Editing an antibody Fv against a YjgF-like protein

The target is a YjgF-like protein from leotiomyceta: MSGTSKNQTFNPPGHDTWSPTYSHISSTPISATHKLISFAGQVGGNSTTRHVPGTLGEQVTLALSNVDRCMAAAGATKADIIQIRQYVVNLLPQDPVRAKLYTEWLGDAVKPPSTLIGVQSLAAPELLYEIEVVAVVESGRG

The starting Fv, numbered sequentially along each chain, is: VH: QVQLVQSGAEVKKPGASVKVSCKAFGYTFIDSVMHWVRQAPGQGLEWVGWINFYNGKTNYAQKFQGRVTMTRDTSISTAYMELSRLRSDDTAVYYCARSEFWRLYMDIWGQGTMVTVSS VL: DIQMTQSPSSVSASVGDRVTIACRASESYTNFLNWYQQRPGKAPQLLIYATNYLASGVPSRFSGSGSGTDFTLTINSLQPEDFATYYCQQHSKVSYTFGGGTKLEIK

Folding the sequences together gives this model.
Amino acid sequence: MSGTSKNQTFNPPGHDTWSPTYSHISSTPISATHKLISFAGQVGGNSTTRHVPGTLGEQVTLALSNVDRCMAAAGATKADIIQIRQYVVNLLPQDPVRAKLYTEWLGDAVKPPSTLIGVQSLAAPELLYEIEVVAVVESGRG
Amino acid sequence: QVQLVQSGAEVKKPGASVKVSCKAFGYTFIDSVMHWVRQAPGQGLEWVGWINFYNGKTNYAQKFQGRVTMTRDTSISTAYMELSRLRSDDTAVYYCARSEFWRLYMDIWGQGTMVTVSS
Amino acid sequence: DIQMTQSPSSVSASVGDRVTIACRASESYTNFLNWYQQRPGKAPQLLIYATNYLASGVPSRFSGSGSGTDFTLTINSLQPEDFATYYCQQHSKVSYTFGGGTKLEIK
């Protein structure tokens, strides 16, 4: 009897939230066989150490690593991703650093629907990049 | 309006420990970190570490690792810094300073606590 | 840890002068840096955050700039209340580090 009764929220071990007002992961059963996994937007910082690297490339790398931590904790793989949204402070017409790192991170995965937009700011002025991911996972699959 | 009020001055002998308190007043969110920063007489600022008010996790400067312990009591909005095995070069004013979550700056500072270590 | 070197360690200036204070990081990191002002006998106060954002209530005669390893604080038209010690502070690594301070004295 898969989770017909409620949504669960949790955080990956060693990956604290920046604030107690949210969770990194929400897991909601959508059928007897599948769960909808919503991930909080991942920024280019380490919330446990409160380290924010200063370049876009470093922040993209770290944000994608934070997505990997969240997905592993939820039992999701890149093949399970159904939606990606990327937010870049002051997105430029030529965006090769982010594009290269994102493409390498995505690898051979099926290419999900994706949004890429420029924003004026994120939660703090030091943050340059945020990525939001939604996945659908078969129950019981690792 | 948030204020940070620290415990009074301490005089200690080498080898002893000191515990400084920092109490927050006003509308205070549990979702902040408390930094500790010291300043030896006539010297600059030196970061000691921080404690997360919400979950109690800490991060200490390498110089103080093994000698400093930071704790907090959320029920009375108070942070503590304990420094052990005191030496004369630990003589300093010790400040607490707040950073809200998502902020990497210290916007509210306590008045400081003078700790004097002398024989 | 990143070391932050401030220069000069002290500067004498007159009311109305323009003063520039430098802060140099020991290794390349972001253009995000904080500045604090400490008046004699007082706790430090936040002056500038994220390199060039003025903290609430800070007059527009203060400005910050910089990137990479080199950052500056500029005070245009120095006022009597500006005679203080100024500290830069980095936060791009696992620890927080202050510069050694720059004491601004009345000439």
């Amino acid at each position: 009897m898969s989770g017909t009764s409620k949504n669960q929220t949790f955080n990956p071990p060693g990956h604290d939230t920046w604030s107690p007002t949210y969770s990194h992961i929400s897991s909601t059963p959508i059928s007897a066989t599948h769960k909808l996994i919503s991930f909080a937007g991942q920024v280019g910082g380490n919330s446990t150490t409160r380290h924010v690297p200063g370049t876009l490339g470093e922040q993209v790398t770290l944000a994608l690593s934070n997505v990997d931590r969240c997905m592993a904790a939820a039992g999701a793989t890149k093949a399970d991703i159904i939606q990606i949204r990327q937010y870049v402070v002051n997105l430029l017409p030529q965006d090769p650093v982010r594009a290269k790192l994102y493409t390498e991170w995505l690898g051979d995965a099926v290419k999900p629907p994706s949004t890429l937009i420029g924003v004026q700011s994120l939660a703090a002025p030091e943050l340059l990049y945020e990525i939001e991911v939604v996945a659908v996972v078969e129950s019981g699959r690792g | 309006q948030v204020q940070l009020v620290q415990s009074g001055a301490e005089v200690k002998k080498p080898g002893a420990s000191v515990k400084v308190s920092c109490k927050a007043f006003g509308y205070t969110f549990i979702d902040s970190v408390m930094h500790w920063v010291r300043q030896a007489p006539g010297q600059g600022l030196e970061w000691v570490g921080w404690i997360n008010f919400y979950n109690g996790k800490t991060n200490y400067a390498q110089k103080f690792q093994g000698r400093v312990t930071m704790t907090r009591d959320t029920s009375i909005s108070t942070a503590y810094m304990e420094l052990s095995r005191l030496r004369s070069d630990d003589t300093a004013v010790y400040y607490c300073a707040r950073s809200e979550f998502w902020r990497l700056y210290m916007d509210i500072w306590g008045q400081g606590t003078m700790v004097t270590v002398s024989s | 840890d990143i070391q932050m070197t401030q220069s000069p360690s002290s500067v004498s200036a007159s009311v109305g002068d323009r003063v520039t204070i430098a802060c140099r990081a020991s290794e390349s990191y972001t253009n995000f840096l904080n500045w604090y002002q400490q008046r004699p006998g007082k706790a430090p106060q936040l002056l500038i955050y994220a390199t060039n954002y003025l903290a609430s209530g800070v007059p527009s005669r203060f400005s910050g700039s910089g990137s990479g390893t080199d950052f500056t604080l500029t005070i245009n038209s120095l006022q009597p209340e500006d005679f203080a010690t100024y500290y830069c502070q980095q936060h791009s690594k696992v620890s927080y580090t202050f510069g050694g301070g720059t004491k601004l004295e009345i000439k």

All structures and binding outcomes here are computed predictions, not measurements.

Does VH D31F+K57L+S99G+L104Y do anything to binding at all? Yes, it greatly weakens predicted binding relative to the start. Originally, VH Asp31 rests on target Pro20, VH Lys57 forms a salt bridge with target Asp16, VH Ser99 grazes target Arg50, and VH Leu104 lies against target Val52 and Glu126. Leucine cannot keep the salt bridge, and tyrosine may crowd position 104, but with no reliable bound structure these are inferences.

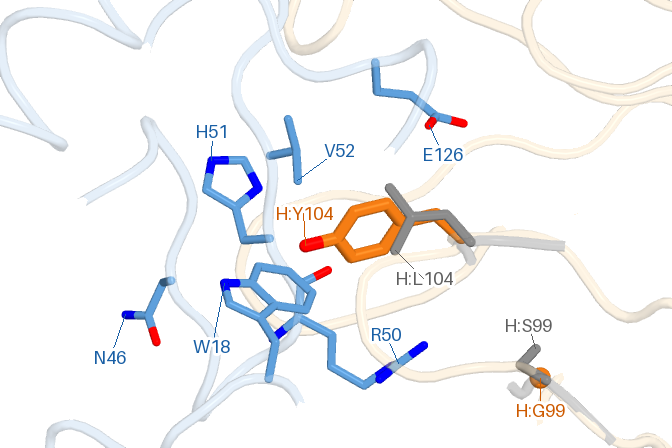
VH L104Y and S99G are overlaid on the earlier pose near target Arg50, Val52 and Glu126, with old side chains gray, new ones orange and target residues blue. Each close-up shows one of several predicted models, with close polar atoms joined by dashes; the description keeps to bonds found in a majority of the models.

Can you tell me if VH Y54F+W102Q with VL F32L+S92P compromises binding? Yes, predicted binding is severely compromised. VH Tyr54 contacts target Pro20, VH Trp102 nestles among target Trp18, Tyr22, Val43, Ala123 and Leu127, and VL Phe32 meets target Glu126. The edited Fv cannot be placed with confidence. Glutamine probably gives up much of tryptophan's nonpolar contact, while proline may disturb the backbone hydrogen bond from VL Ser92 to target His51.

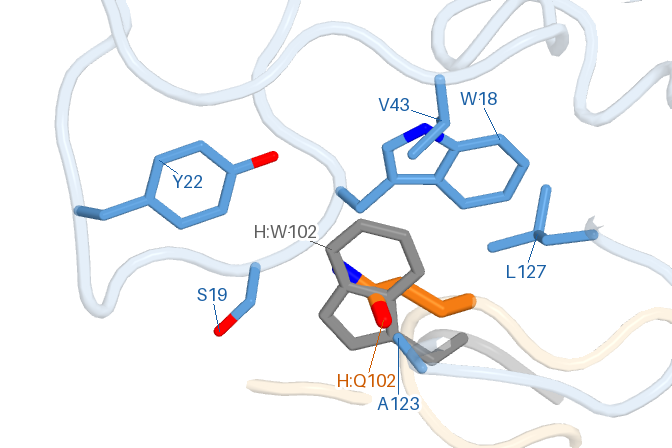
VH W102Q is overlaid on the earlier pose among target Trp18, Tyr22, Val43, Ala123 and Leu127.

Does VH V33R with VL Y96D reduce how well the binder holds on? Yes, the modelled hold is sharply reduced. VH Val33 sits against target Arg50, which VL Tyr96 also brushes. An arginine there could crowd and repel Arg50, and aspartate removes an aromatic ring nearby. No dependable structure emerges to distinguish these explanations.

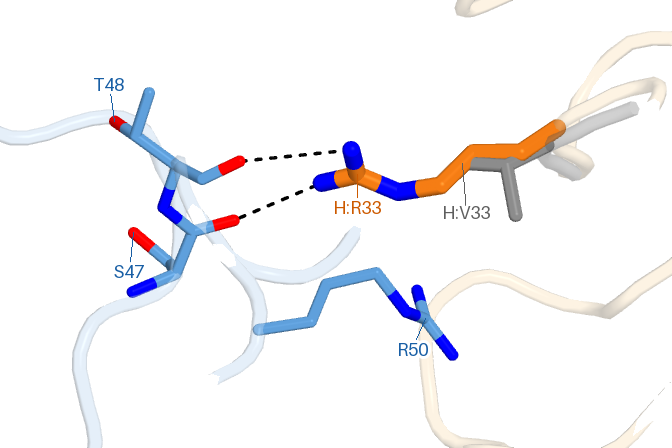
VH V33R is shown beside target Ser47, Thr48 and Arg50.

Is the design with VH D31L+Y54F+W102F and VL F32Y a better binder than the start? No, they are predicted to be on par. VH Leu31 still meets target Pro20, VH Phe54 adds target Ser19, and VL Tyr32 stays on target Glu126. VH Phe102 keeps target Trp18, Ala123 and Leu127 but loses Tyr22 and Val43, suggesting that a smaller aromatic ring can serve here. Elsewhere, VL Tyr29 gains a backbone hydrogen bond with target Gly54, while VL His91, Ser92 and Val94 lose contacts. The edits are not kept.

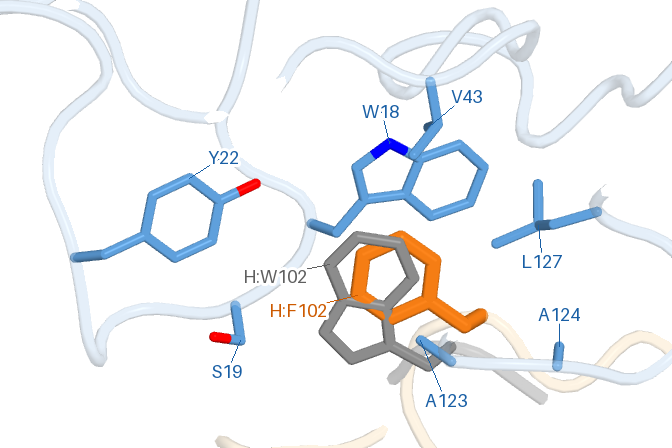
VH W102F is shown among target Trp18, Tyr22, Val43, Ala123 and Leu127.

Were the binder to carry VL T30P+Y49P, how would it fare? It is predicted to do far worse than the start. VL Thr30 in CDR-L1 normally touches target Gly54, and the framework residue VL Tyr49 lies on target Pro125. Proline restricts the backbone and removes its amide hydrogen, so either edit could distort these supports, although the resulting binding geometry is uncertain.

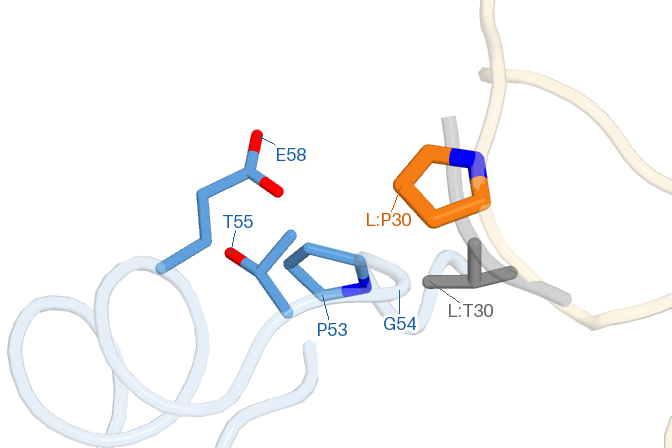
VL T30P is shown near target Pro53, Gly54, Thr55 and Glu58.

Does VH K57N with VL K93S do anything to binding? Not really, the predicted effect is neutral. The salt bridge from VH Lys57 to target Asp16 gives way to hydrogen bonds from VH Asn57 and Asn55, which may compensate for it. VL Ser93 loses lysine's packing and backbone hydrogen bond with target His51, and VH Trp102 slips off target Val43. The start remains the best design so far.

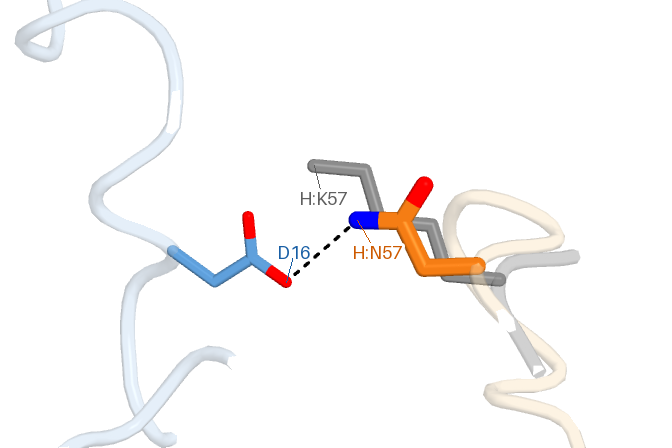
VH K57N is shown with target Asp16.

Does VH Y54F+F101V compromise binding? It doesn't; predicted binding strengthens. Lacking the hydroxyl, VH Phe54 contacts target Ser19 as well as Pro20. In CDR-H3, VH Val101 keeps target Trp18 and Ser19, gives up Pro20, and gains a backbone hydrogen bond to target Arg50. VH Trp102 loses target Val43. The smaller valine may let the loop settle closer to Arg50, but neither edit is tested alone. Both are carried forward in the best design so far.

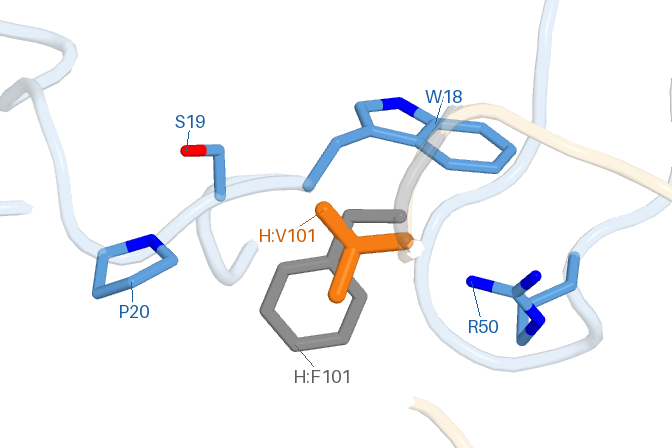
VH F101V is shown with target Trp18, Ser19, Pro20 and Arg50.

Does adding VH E100D with VL Y29F+Y49F+S92A loosen the binder's hold? Yes, the predicted hold is much weaker. In the best design so far, VL Tyr29 packs against and hydrogen-bonds to target His51, and VL Tyr49 covers target Pro125. VH Glu100 only skims target Arg50, as VL Ser92 does target His51. The edits look conservative, yet they strip hydroxyls and shorten an acidic side chain. Losing the His51 bond may matter, but no trustworthy structure is available to explain so large a drop.

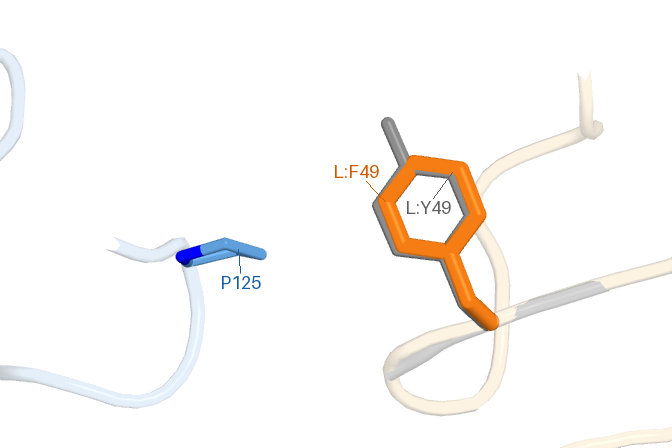
VL Y49F is overlaid on the earlier pose beside target Pro125.

Is the VL Y29R+N31R version a better binder than the best design so far? No, it is predicted to be a poorer one. VL Arg29 trades tyrosine's packing and hydrogen bond with target His51 for a backbone-to-backbone bond with target Gly54. VL Arg31 reaches target Leu128 but abandons asparagine's packing and hydrogen bond at Gly54. Even with VL Phe32 gaining target Pro125, the new CDR-L1 contacts apparently do not make up for the old.

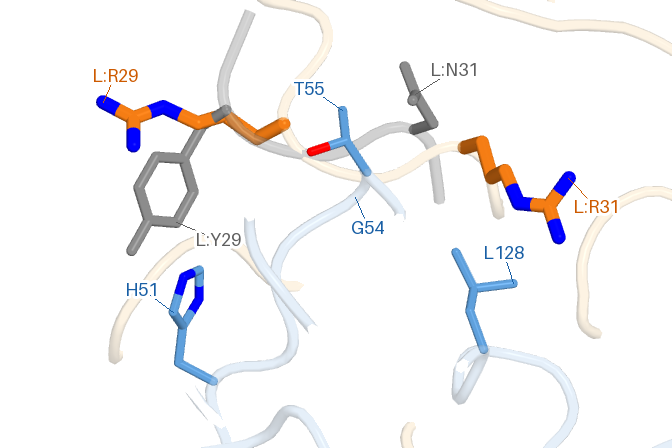
VL Y29R and N31R are shown with target His51, Gly54, Thr55 and Leu128.

How would the binder fare if it carried VH W50H+F54S+N55R with VL Y29T? It is expected to fall far below the best design so far. VH Trp50 lies against target Arg50, VH Phe54 covers target Ser19 and Pro20, and VL Tyr29 engages target His51. All become smaller, while VH Asn55, just within reach of target Asp16, becomes a long cation. The complex cannot be modelled reliably, but lost aromatic surface plausibly outweighs any new attraction to Asp16.

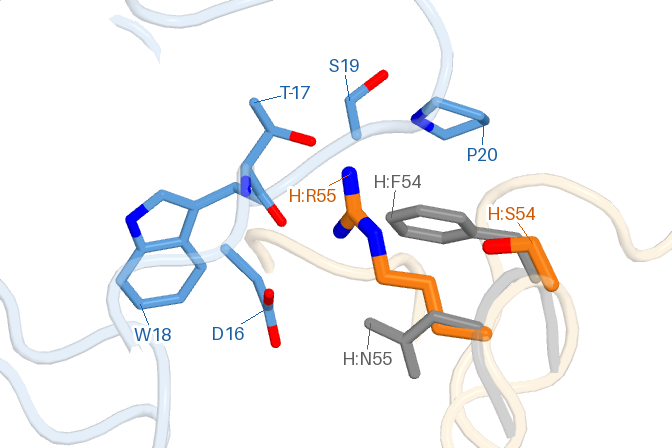
VH F54S and N55R are overlaid on the earlier pose along target Asp16 to Pro20.

Does VH S99N with VL V94T have any effect on binding? Yes, it weakens predicted binding. VH residue 99 only grazes target Arg50 either way, and VL Thr94 keeps valine's faint contact with target Thr49 while adding another with target His51. Elsewhere, VL Asn31 stops packing against target Gly54. These small shifts do not clearly explain the decline.

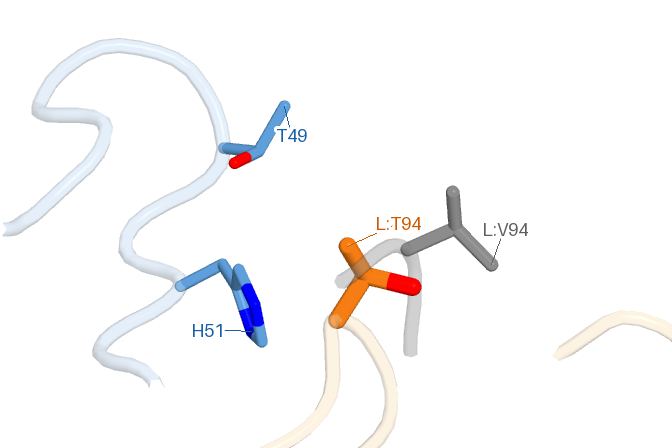
VL V94T is shown near target Thr49 and His51.

Can you tell me whether VH F54L+R103K compromises binding? Yes, modelled binding suffers badly. VH Leu54 retains target Pro20 but loses Ser19. VH Lys103 keeps the backbone hydrogen bond to target Arg50 but lacks arginine's bond to the backbone of target Ala123. Hydrophobicity and charge are preserved, so shape probably matters: the flat ring, the guanidinium group's reach, or both.

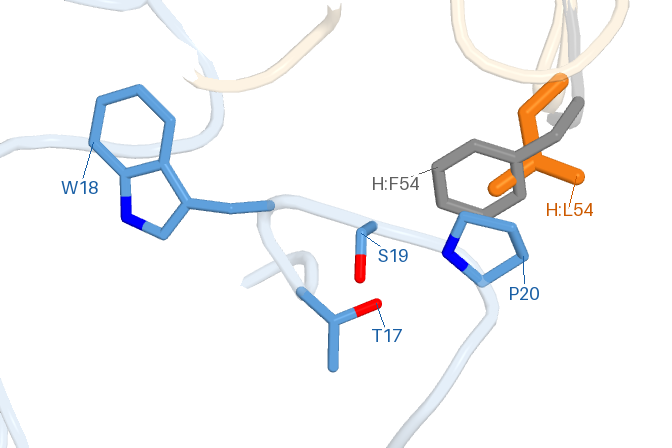
VH F54L is shown along target Thr17, Trp18, Ser19 and Pro20.

Does VH R103M with VL F32D reduce the hold on the target? Yes, the computed hold is greatly reduced. Methionine cannot reproduce the side-chain hydrogen bond from VH Arg103 to target Ala123. VL Phe32 rests on target Gly54 and Glu126, so aspartate would replace a ring with a negative charge next to another. Either could be responsible, since the edited Fv finds no convincing placement.

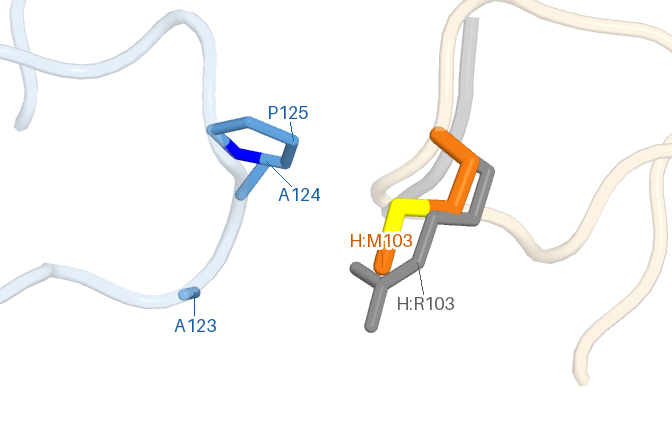
VH R103M is shown beside target Ala123, Ala124 and Pro125.

Is the design with VH L104D and VL K93Q better than the best design so far? No, it is predicted to be a far poorer binder. VH Leu104 fits among target Arg50, Val52 and Glu126, whereas VL Lys93 merely brushes target Thr49 and His51. Burying aspartate beside Val52 and the acidic Glu126 seems the likelier problem, though the edits are not separated and the bound arrangement is unresolved.

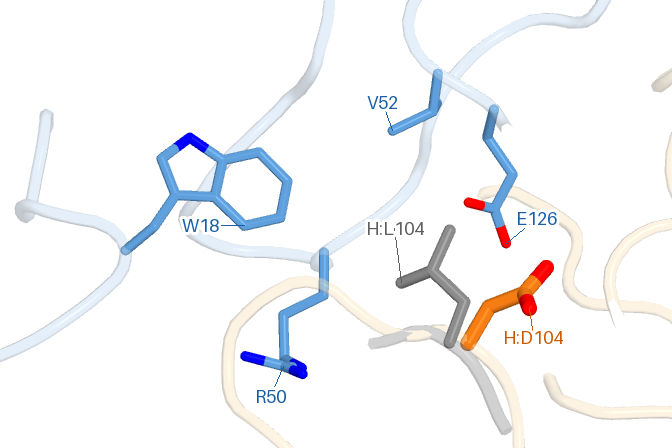
VH L104D is shown among target Trp18, Arg50, Val52 and Glu126.

Were the binder to carry VH D31M with VL Y53R+H91Y+K93D, how would it fare? It is predicted to do better than the best design so far. VH Met31 spreads over target Ser19, Pro20 and Thr21, where aspartate meets only Pro20. VL Tyr91 packs against and hydrogen-bonds to target Glu126, which histidine scarcely reaches. VL Arg53 preserves tyrosine's contact with target Pro125, and VL Asp93 remains marginal at target His51. VH Arg103 gains contact with Pro125 as VL Ala50 loses it. The longer reach of methionine and tyrosine may explain the gain, but the credit belongs to the set, which is kept whole.

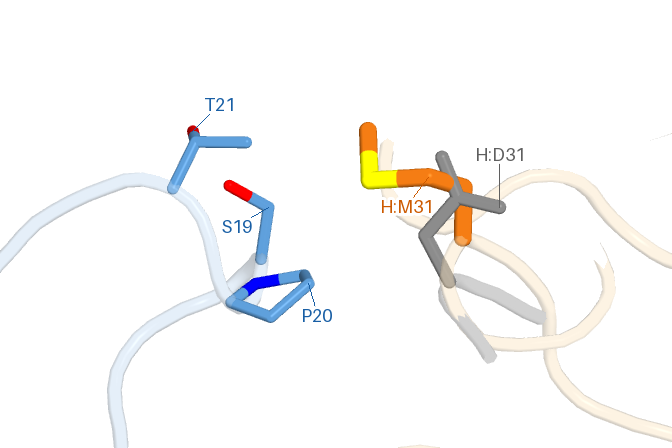
VH D31M is shown against target Ser19, Pro20 and Thr21.

The best design overall combines VH D31M+Y54F+F101V with VL Y53R+H91Y+K93D and is predicted to bind far better than the start: VH: QVQLVQSGAEVKKPGASVKVSCKAFGYTFIMSVMHWVRQAPGQGLEWVGWINFFNGKTNYAQKFQGRVTMTRDTSISTAYMELSRLRSDDTAVYYCARSEVWRLYMDIWGQGTMVTVSS VL: DIQMTQSPSSVSASVGDRVTIACRASESYTNFLNWYQQRPGKAPQLLIYATNRLASGVPSRFSGSGSGTDFTLTINSLQPEDFATYYCQQYSDVSYTFGGGTKLEIK

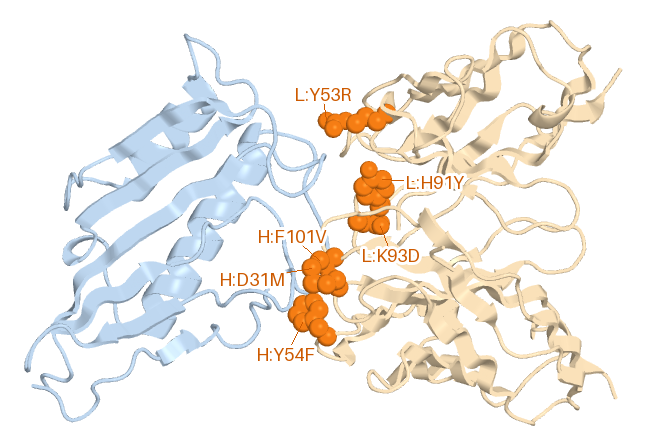
The final complex is shown with the target pale blue, the binder pale orange and side chains that differ from the start as orange spheres.

For this target, the predictions favor an interface centred on CDR-H3. There, compact VH Val101 meets target Trp18 and Ser19, an aromatic ring at VH 102 covers target Trp18, Ala123 and Leu127, VH Arg103 bonds to the backbone of target Ala123, and nonpolar VH Leu104 sits by target Val52. The loop's backbone hydrogen-bonds to target Arg50, which is also flanked by VH Val33 and Trp50.

Around that centre, they favor nonpolar cover of target Ser19 and Pro20 by VH Met31 and Phe54, aromatic contact with target Glu126 from VL Phe32 and the hydrogen-bonding VL Tyr91, and VL Tyr49 on target Pro125. VH 57 and VL 93 appear to tolerate some polar replacements. Because the edits come in groups, the warnings are inferences: avoid placing like charges beside target Arg50 or Glu126, putting prolines into contact segments, replacing VH Arg103 or VL Tyr29, and exchanging well-packed nonpolar side chains for small polar ones.